Interviewer: The target is a DUF6455 domain-containing protein from Rhodobacterales: MGFFSKLDKHADLMGGMADRVGLDMAEKMVDESVANGYRAAIIRCATCREAGACAQWQAEHATAEHTPAYCRNAGWFEALVTK

The starting binder is an antibody Fv: VH: EVQLVESGGGLVQPGGSLRLSCAASGFTFSNNRMNWVRQAPGKGLEWVGEIHTVDNSVTTHYAESVKGRFTISRDDSKNSLYLQMNSLKTEDTAVYYCARFAFGGYYDGGYFTTKSPWGQGTTVTVSS VL: DIVMTQTPLSLSVTPGQPASISCKSSQSDLDDDIEILVNWVLQKPGQSPQRLIYENSNRDSGVPDRFSGSGSGTDFTLKISRVEAEDVGVYYCMQGRGDYTFGQGTKLEIK

This is the structural model for those sequences.
């Protein structure tokens, strides 16, 4: 329990949100600049108070054009989505 | 142009009440996080509280020093943020700022922005 | 409850010389080393605060490139490569994990 990385616990929420907005993170992570931003993206999720609302929103939305307004990763995802 | 303008500061006795307002313009106010920060004379910045909208529900968070005495509210139809201060103490004397903090940015009417505006501040003096 | 500790609390710098401000979080007192992201804010005399650097190292638009932020984890630094007269003011680091917290501030003065 204390041995689990808190960053790993929040990677699931971040990855789930990426999926909803149409991002393939494995494909995007090939780019070094994207890989460098990934750690910050997980930290944003780890510092977010809205994990419960985020999980519920993801359960209710298989896909979405945009993240919920409260998502701290909205801007990072938007940059990755634009071709 | 993004602007935040605070008002409602003044002189009040200990135990009294005061309501501050923050008028927002130049960005999409609805559903955005908003914060109050204060600065006692000659001192540093101290976070007071945050208001946020999650799935049409208002969520607020407060610093321990003000919890139970201060209430943050918003009126999206007026693009306004409020701070109701009750049971005021001399240590609440400060300039009060409204601000939008940015960690990762936000949507502003369909456009992403990282802007993090602060208002000019309004002065509250709690004195006998 | 994360405490942000800035050093030094005061700096007096000759114009054209560099300045460096350190910010450390108390997060190492927790069960895990929990990383944070830090913003840097400047309050010039008689003005409201304005952000300079967000998320450790990103300069805001209009901020001169003589300002740079670095660090990760729990240790962060703001550097000014060549201090100018308009850089006078109080610099704060801040973090947004849970409740927001600011460092104590570092007052920069020109000699």
């Amino acid at each position: 329990m204390g041995f689990f990385s808190k960053l790993d616990k929040h990677a699931d929420l971040m990855g789930g949100m990426a999926d909803r907005v149409g991002l393939d993170m494995a494909e995007k992570m090939v780019d070094e600049s994207v890989a460098n931003g990934y750690r910050a993206a997980i930290i944003r999720c780890a510092t977010c108070r809205e994990a419960g609302a985020c999980a519920q929103w993801q359960a209710e939305h298989a896909t979405a054009e945009h993240t919920p307004a409260y998502c701290r990763n909205a801007g990072w995802f938007e940059a990755l989505v634009t071709k | 142009e993004v602007q935040l303008v605070e008002s409602g500061g003044g002189l009040v006795q200990p135990g009294g009440s005061l309501r501050l307002s923050c008028a927002a313009s130049g960005f999409t106010f609805s559903n955005n996080r908003m914060n109050w920060v204060r600065q006692a004379p000659g001192k540093g910045l101290e976070w007071v509280g945050e208001i946020h909208t999650v799935d049409n529900s208002v969520t607020t968070h407060y610093a321990e020093s003000v919890k139970g005495r201060f209430t943050i509210s918003r009126d999206d139809s007026k693009n306004s943020l409020y701070l109701q201060m009750n049971s005021l103490k001399t240590e609440d004397t400060a300039v009060y700022y409204c601000a939008r903090f940015a960690f990762g940015g936000y949507y502003d009417g369909g456009y992403f922005t990282t802007k993090s505006p602060w208002g000019q501040g309004t002065t509250v003096t709690v004195s006998s | 409850d994360i405490v942000m500790t800035q050093t030094p609390l005061s700096l007096s710098v000759t114009p054209g010389q560099p300045a460096s401000i350190s910010c450390k979080s108390s997060q190492s007192d927790l069960d895990d080393d929990i990383e944070i992201l830090v913003n840097w804010v400047l309050q010039k005399p008689g003005q409201s605060p304005q952000r300079l650097i967000y998320e450790n190292s990103n300069r805001d638009s209009g901020v001169p490139d003589r300002f740079s932020g670095s660090g990760s984890g729990t240790d962060f630094t703001l550097k000014i490569s060549r201090v100018e007269a308009e850089d006078v003011g109080v610099y704060y680091c801040m973090q947004g994990r849970g409740d927001y917290t600011f460092g104590q501030g570092t007052k920069l003065e020109i000699k």

How does it sit?

Designer: Plausible as they are, these structures and binding effects are predictions, not measurements. HC and LC mark heavy- and light-chain residues, numbered sequentially along each chain; unmarked residues are the target's.

LC Glu35, LC Glu55 and LC Asp99 form salt bridges with Arg39, Arg44 and Arg49. CDR-L3 hydrogen-bonds to Arg49 and Arg72, while HC loops cover Glu50, Tyr70 and Gly75.

Interviewer: How would you describe the impact of LC Asp32Ala + LC Ile36Thr?

Designer: Negative, most likely. Both CDR-L1 side chains shrink, losing glancing contacts with Lys6 and Ile43, respectively. A salt bridge appears between HC Glu50 and Arg49 but apparently cannot compensate. The starting design remains the incumbent, our best so far.

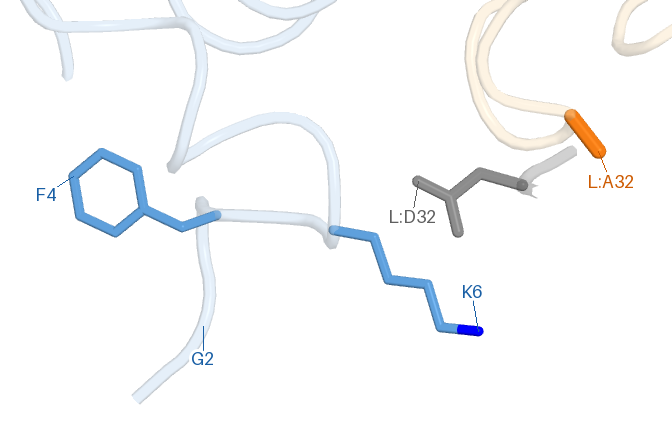
LC Asp32Ala near target Phe4 and Lys6, with the old side chain gray, the new orange and target residues blue. Here and below, any dashes link polar atoms that lie close in one sampled model; the text counts only contacts that most of the models share.

Interviewer: Would LC Asp32Glu + LC Leu37Asp hurt the binder's grip?

Designer: Yes, predicted binding weakens. No reliable pose emerges, but LC Leu37 normally rests on Ile43, a hydrophobic neighbor that probably suits a carboxylate poorly.

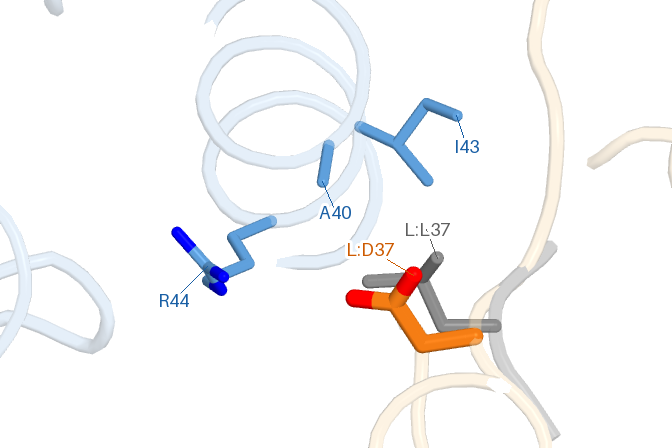
LC Leu37Asp overlaid on the earlier pose, near target Ala40, Ile43 and Arg44.

Interviewer: Imagine the incumbent with LC Ile34Leu + LC Gly96Arg. How would affinity compare?

Designer: Far lower, as modelled. LC Ile34 has no lasting contact, whereas the LC Gly96 backbone hydrogen-bonds to Arg72. Arginine there could crowd the loop and repel Arg72, though the variant's placement is too uncertain to tell.

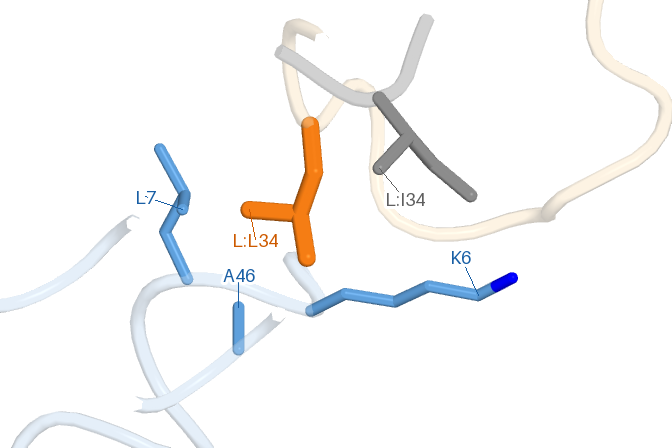
LC Ile34Leu overlaid on the earlier pose, near target Lys6, Leu7 and Ala46.

Interviewer: What is the impact of LC Asp32Arg + LC Glu35Ala?

Designer: Strongly negative, most likely. There is no dependable pose, but alanine cannot reproduce LC Glu35's salt bridge to Arg39, and the new arginine may repel Lys6. Both edits remove acids facing a basic surface.

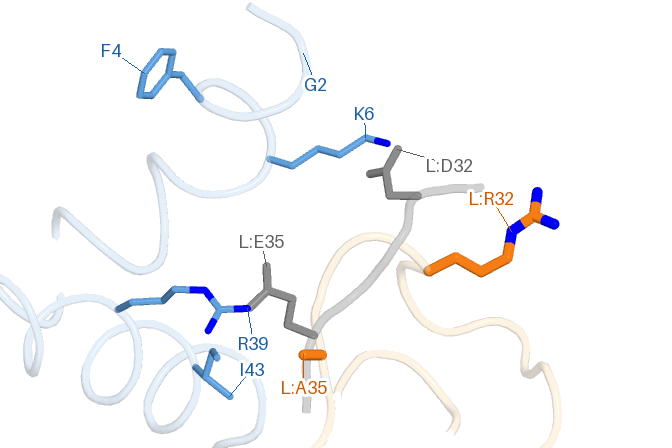
LC Asp32Arg + LC Glu35Ala with target Lys6, Arg39 and Ile43.

Interviewer: Would HC Phe112Trp + LC Arg97Lys weaken binding?

Designer: No, it is predicted to improve, and this becomes the incumbent. HC Trp112 still lies against Gly75, and LC Lys97 against Thr47, so the contacts offer no clear explanation. A broader ring may cover the helix better at glycine, but either edit could be responsible.

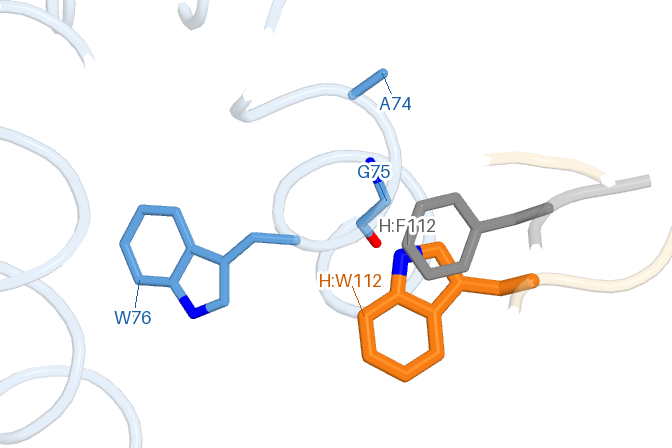
HC Phe112Trp with target Ala74, Gly75 and Trp76.

Interviewer: Suppose we add HC Tyr106Ile + LC Gly96Asn. Where does affinity land?

Designer: Far below the incumbent's, by prediction. HC Ile106 grazes Gly75, and HC Trp112 reaches Ala79. LC Asn96 keeps the backbone bond to Arg72, but LC Gly98 loses its bond to Arg49, suggesting that replacing glycine distorts CDR-L3.

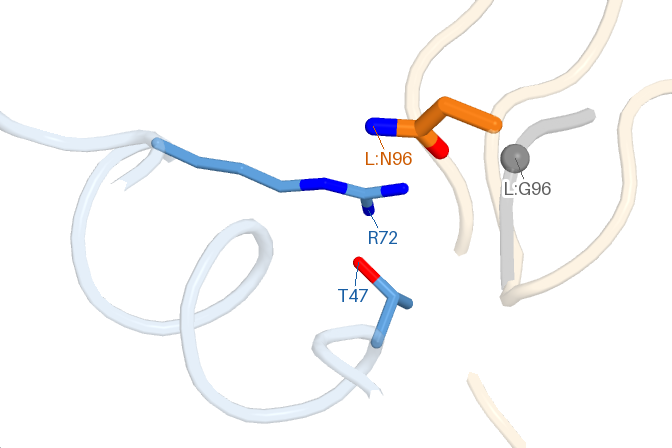
LC Gly96Asn with target Thr47 and Arg72.

Interviewer: How would you describe the effect of HC Arg33Tyr?

Designer: Positive, most likely, and it carries forward. The CDR-H1 arginine hydrogen-bonds to Tyr70's backbone but sits near the similarly charged Arg72. Tyrosine keeps that bond, removes the charge and packs against Tyr70. Those gains seem to outweigh HC His52's lost packing on Glu50.

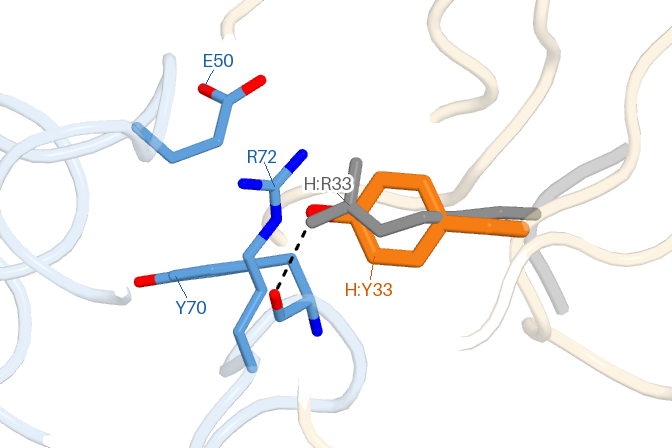
HC Arg33Tyr with target Glu50, Tyr70 and Arg72.

Interviewer: Would LC Lys97Tyr loosen the grip?

Designer: No, predicted binding holds steady. Tyrosine retains the Thr47 contact, adding packing against Arg44 and a backbone hydrogen bond to Arg72. These extra contacts bring no evident benefit, so lysine stays.

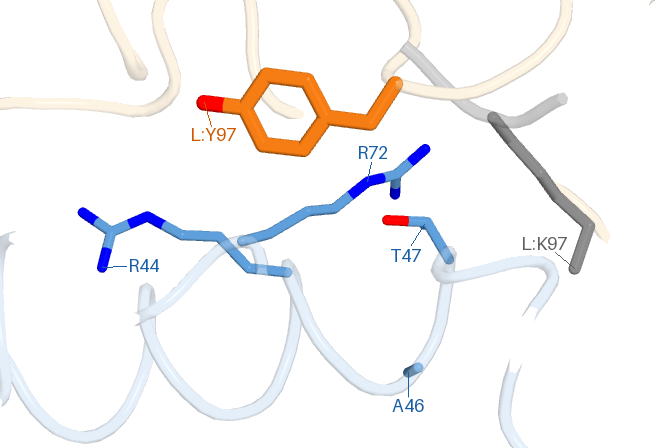
LC Lys97Tyr with target Arg44, Thr47 and Arg72.

Interviewer: Imagine LC Ile36Tyr + LC Leu37Trp. How would affinity compare?

Designer: Much lower, as computed. LC Ile36 brushes Ile43 and Thr47, and LC Leu37 sits against Ile43. Two large aromatics may overfill that space, although the variant cannot be placed with confidence.

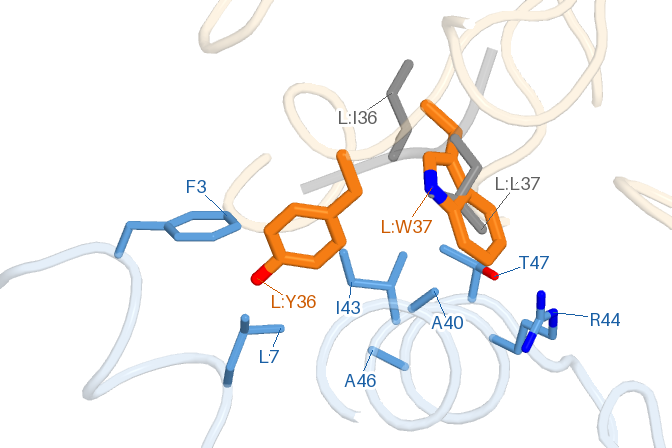
LC Ile36Tyr + LC Leu37Trp with target Ala40, Ile43, Arg44 and Thr47.

Interviewer: What impact does HC Tyr107Arg have?

Designer: Negligible, most likely. In the incumbent, this CDR-H3 tyrosine leans on Glu78. Arginine instead forms a salt bridge there and hydrogen-bonds to His66. The cost of shedding water may cancel those gains. Tyrosine stays.

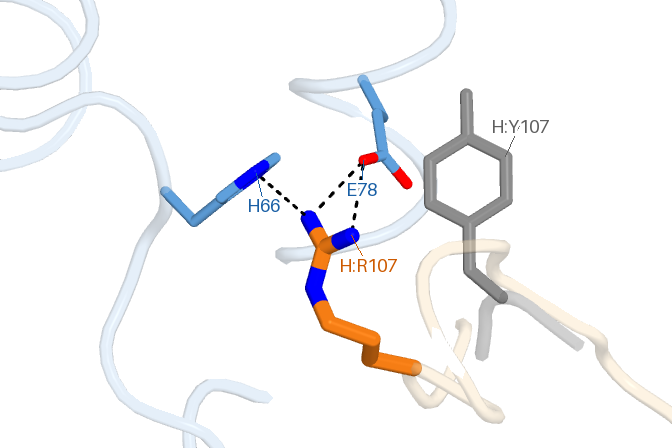
HC Tyr107Arg with target His66 and Glu78, the old binder overlaid on the new pose.

Interviewer: Would HC Asn31Asp hurt?

Designer: No, binding is expected to stay level. A faint contact with Ala69 becomes closer packing, and HC Trp112 reaches Ala74, but alanine offers the new acid no charged partner. The incumbent stands.

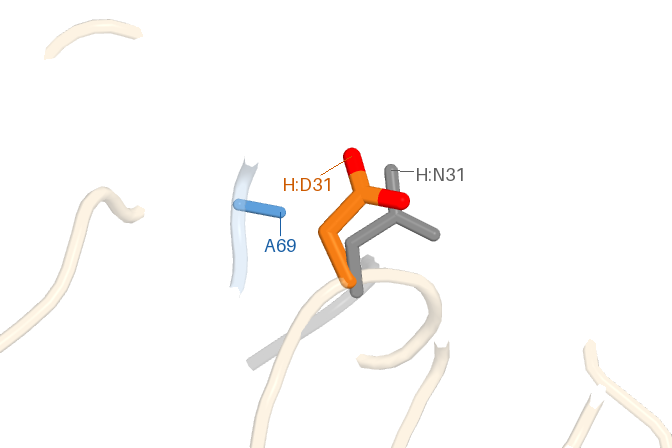
HC Asn31Asp with target Ala69.

Interviewer: Picture the incumbent with HC His52Tyr + HC Thr53Phe. How does affinity compare?

Designer: Higher, as modelled, so both are kept. Like histidine, HC Tyr52 hydrogen-bonds to Glu50, but it also packs against Glu50 and Tyr70. HC Phe53 only skims Ala69 and Tyr70. That points toward the tyrosine without isolating it.

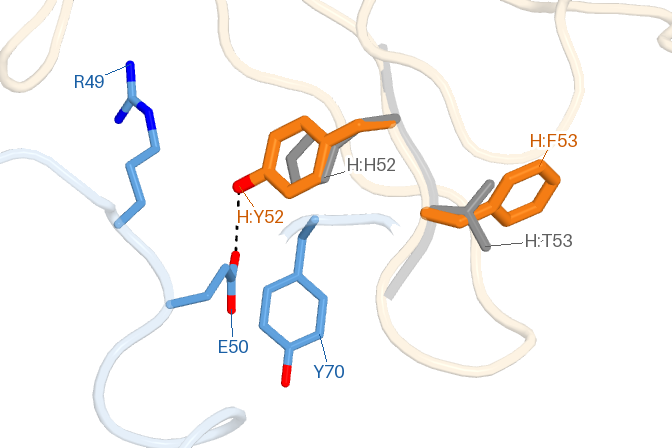
HC His52Tyr + HC Thr53Phe with target Arg49, Glu50 and Tyr70.

Interviewer: How would you describe the impact of HC Trp112Tyr?

Designer: Negligible, most likely. Either ring covers Gly75, whose lack of a side chain presumably leaves room for a flat aromatic. Tryptophan stays.

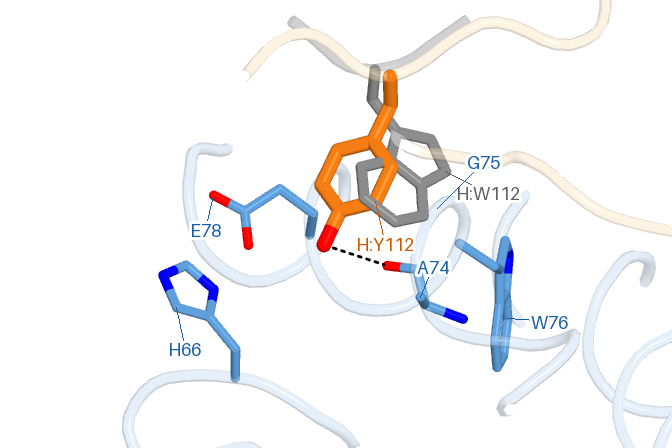
HC Trp112Tyr with target Ala74, Gly75, Trp76 and Glu78.

Interviewer: Would LC Gly98Gln + LC Tyr100His hurt the grip?

Designer: Yes, it is predicted to weaken. LC Gln98 keeps the backbone bond to Arg49 and adds packing, while LC Lys97 gains a backbone bond to Arg72. However, the shorter LC His100 loses tyrosine's hydrogen bond to Arg72, a plausible cause.

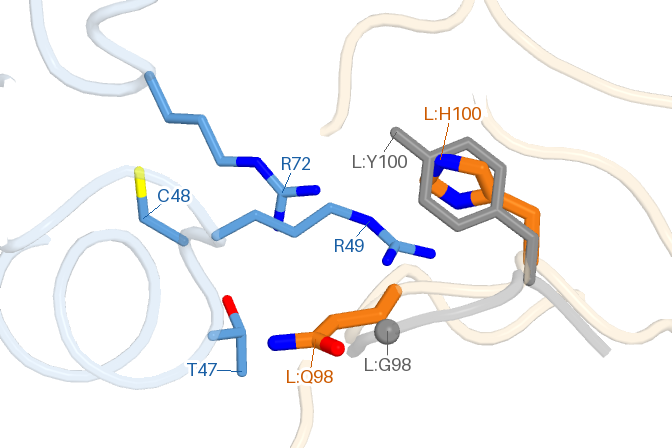
LC Gly98Gln + LC Tyr100His with target Arg49 and Arg72.

Interviewer: Imagine HC Tyr52Phe + LC Gly96Ile. What happens to affinity?

Designer: It falls steeply in the prediction. HC Phe52 keeps its packing but lacks the hydroxyl that bonds to Glu50. LC Ile96 retains its backbone bond, yet Arg49 loses its links to HC Glu50 and LC Gly98, and Arg72 its bond to LC Tyr100. The branched side chain may disturb CDR-L3, though both edits could contribute.

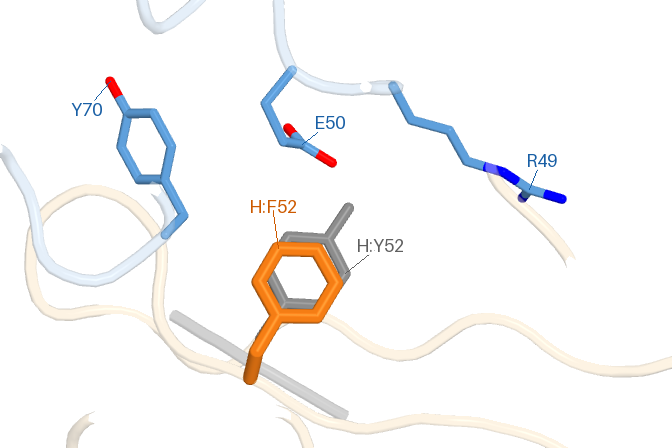
HC Tyr52Phe with target Arg49, Glu50 and Tyr70.

Interviewer: And the impact of HC Tyr52His + HC Trp112Phe?

Designer: Negative, most likely. Both restore starting residues. HC His52 still bonds to Glu50 but gives up packing there and on Tyr70, while HC Phe112 still covers Gly75. The lost packing may explain it, but the smaller CDR-H3 ring could matter too.

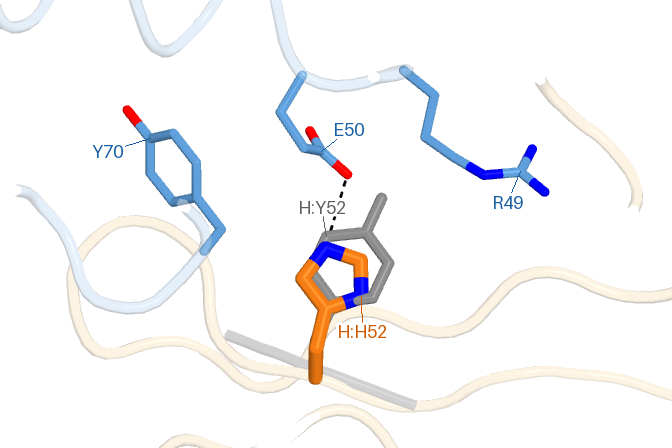
HC Tyr52His with target Arg49, Glu50 and Tyr70.

Interviewer: Which design comes out best overall?

Designer: The one carrying HC Arg33Tyr + HC His52Tyr + HC Thr53Phe + HC Phe112Trp + LC Arg97Lys: VH: EVQLVESGGGLVQPGGSLRLSCAASGFTFSNNYMNWVRQAPGKGLEWVGEIYFVDNSVTTHYAESVKGRFTISRDDSKNSLYLQMNSLKTEDTAVYYCARFAFGGYYDGGYWTTKSPWGQGTTVTVSS VL: DIVMTQTPLSLSVTPGQPASISCKSSQSDLDDDIEILVNWVLQKPGQSPQRLIYENSNRDSGVPDRFSGSGSGTDFTLKISRVEAEDVGVYYCMQGKGDYTFGQGTKLEIK

It is predicted to bind far better than the start, with moderate confidence in its interface.

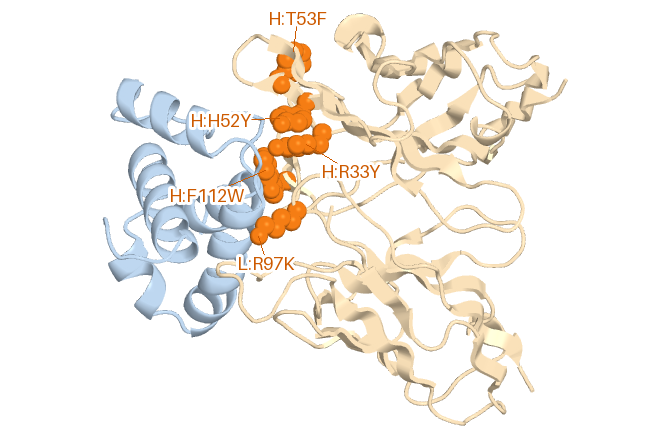
The final complex, target pale blue and binder pale orange, with changed side chains as orange spheres.

Interviewer: What does this target want from a binder?

Designer: The predictions favor acids facing its arginines: LC Glu35 at Arg39, LC Glu55 at Arg44, and LC Asp99 with HC Glu50 at Arg49. Around Tyr70 and Glu50, they favor rings that both pack and hydrogen-bond, namely HC Tyr33 and HC Tyr52. Tryptophan or tyrosine suits HC position 112 over Gly75, and the modestly sized LC Leu37 suits Ile43. In CDR-L3, they favor preserving the backbone bonds to Arg49 and Arg72, along with LC Tyr100's bond to Arg72.

They argue against replacing LC Gly96, stripping acids from CDR-L1, or putting charge or bulk at LC position 37, although each of those warnings rests on paired edits.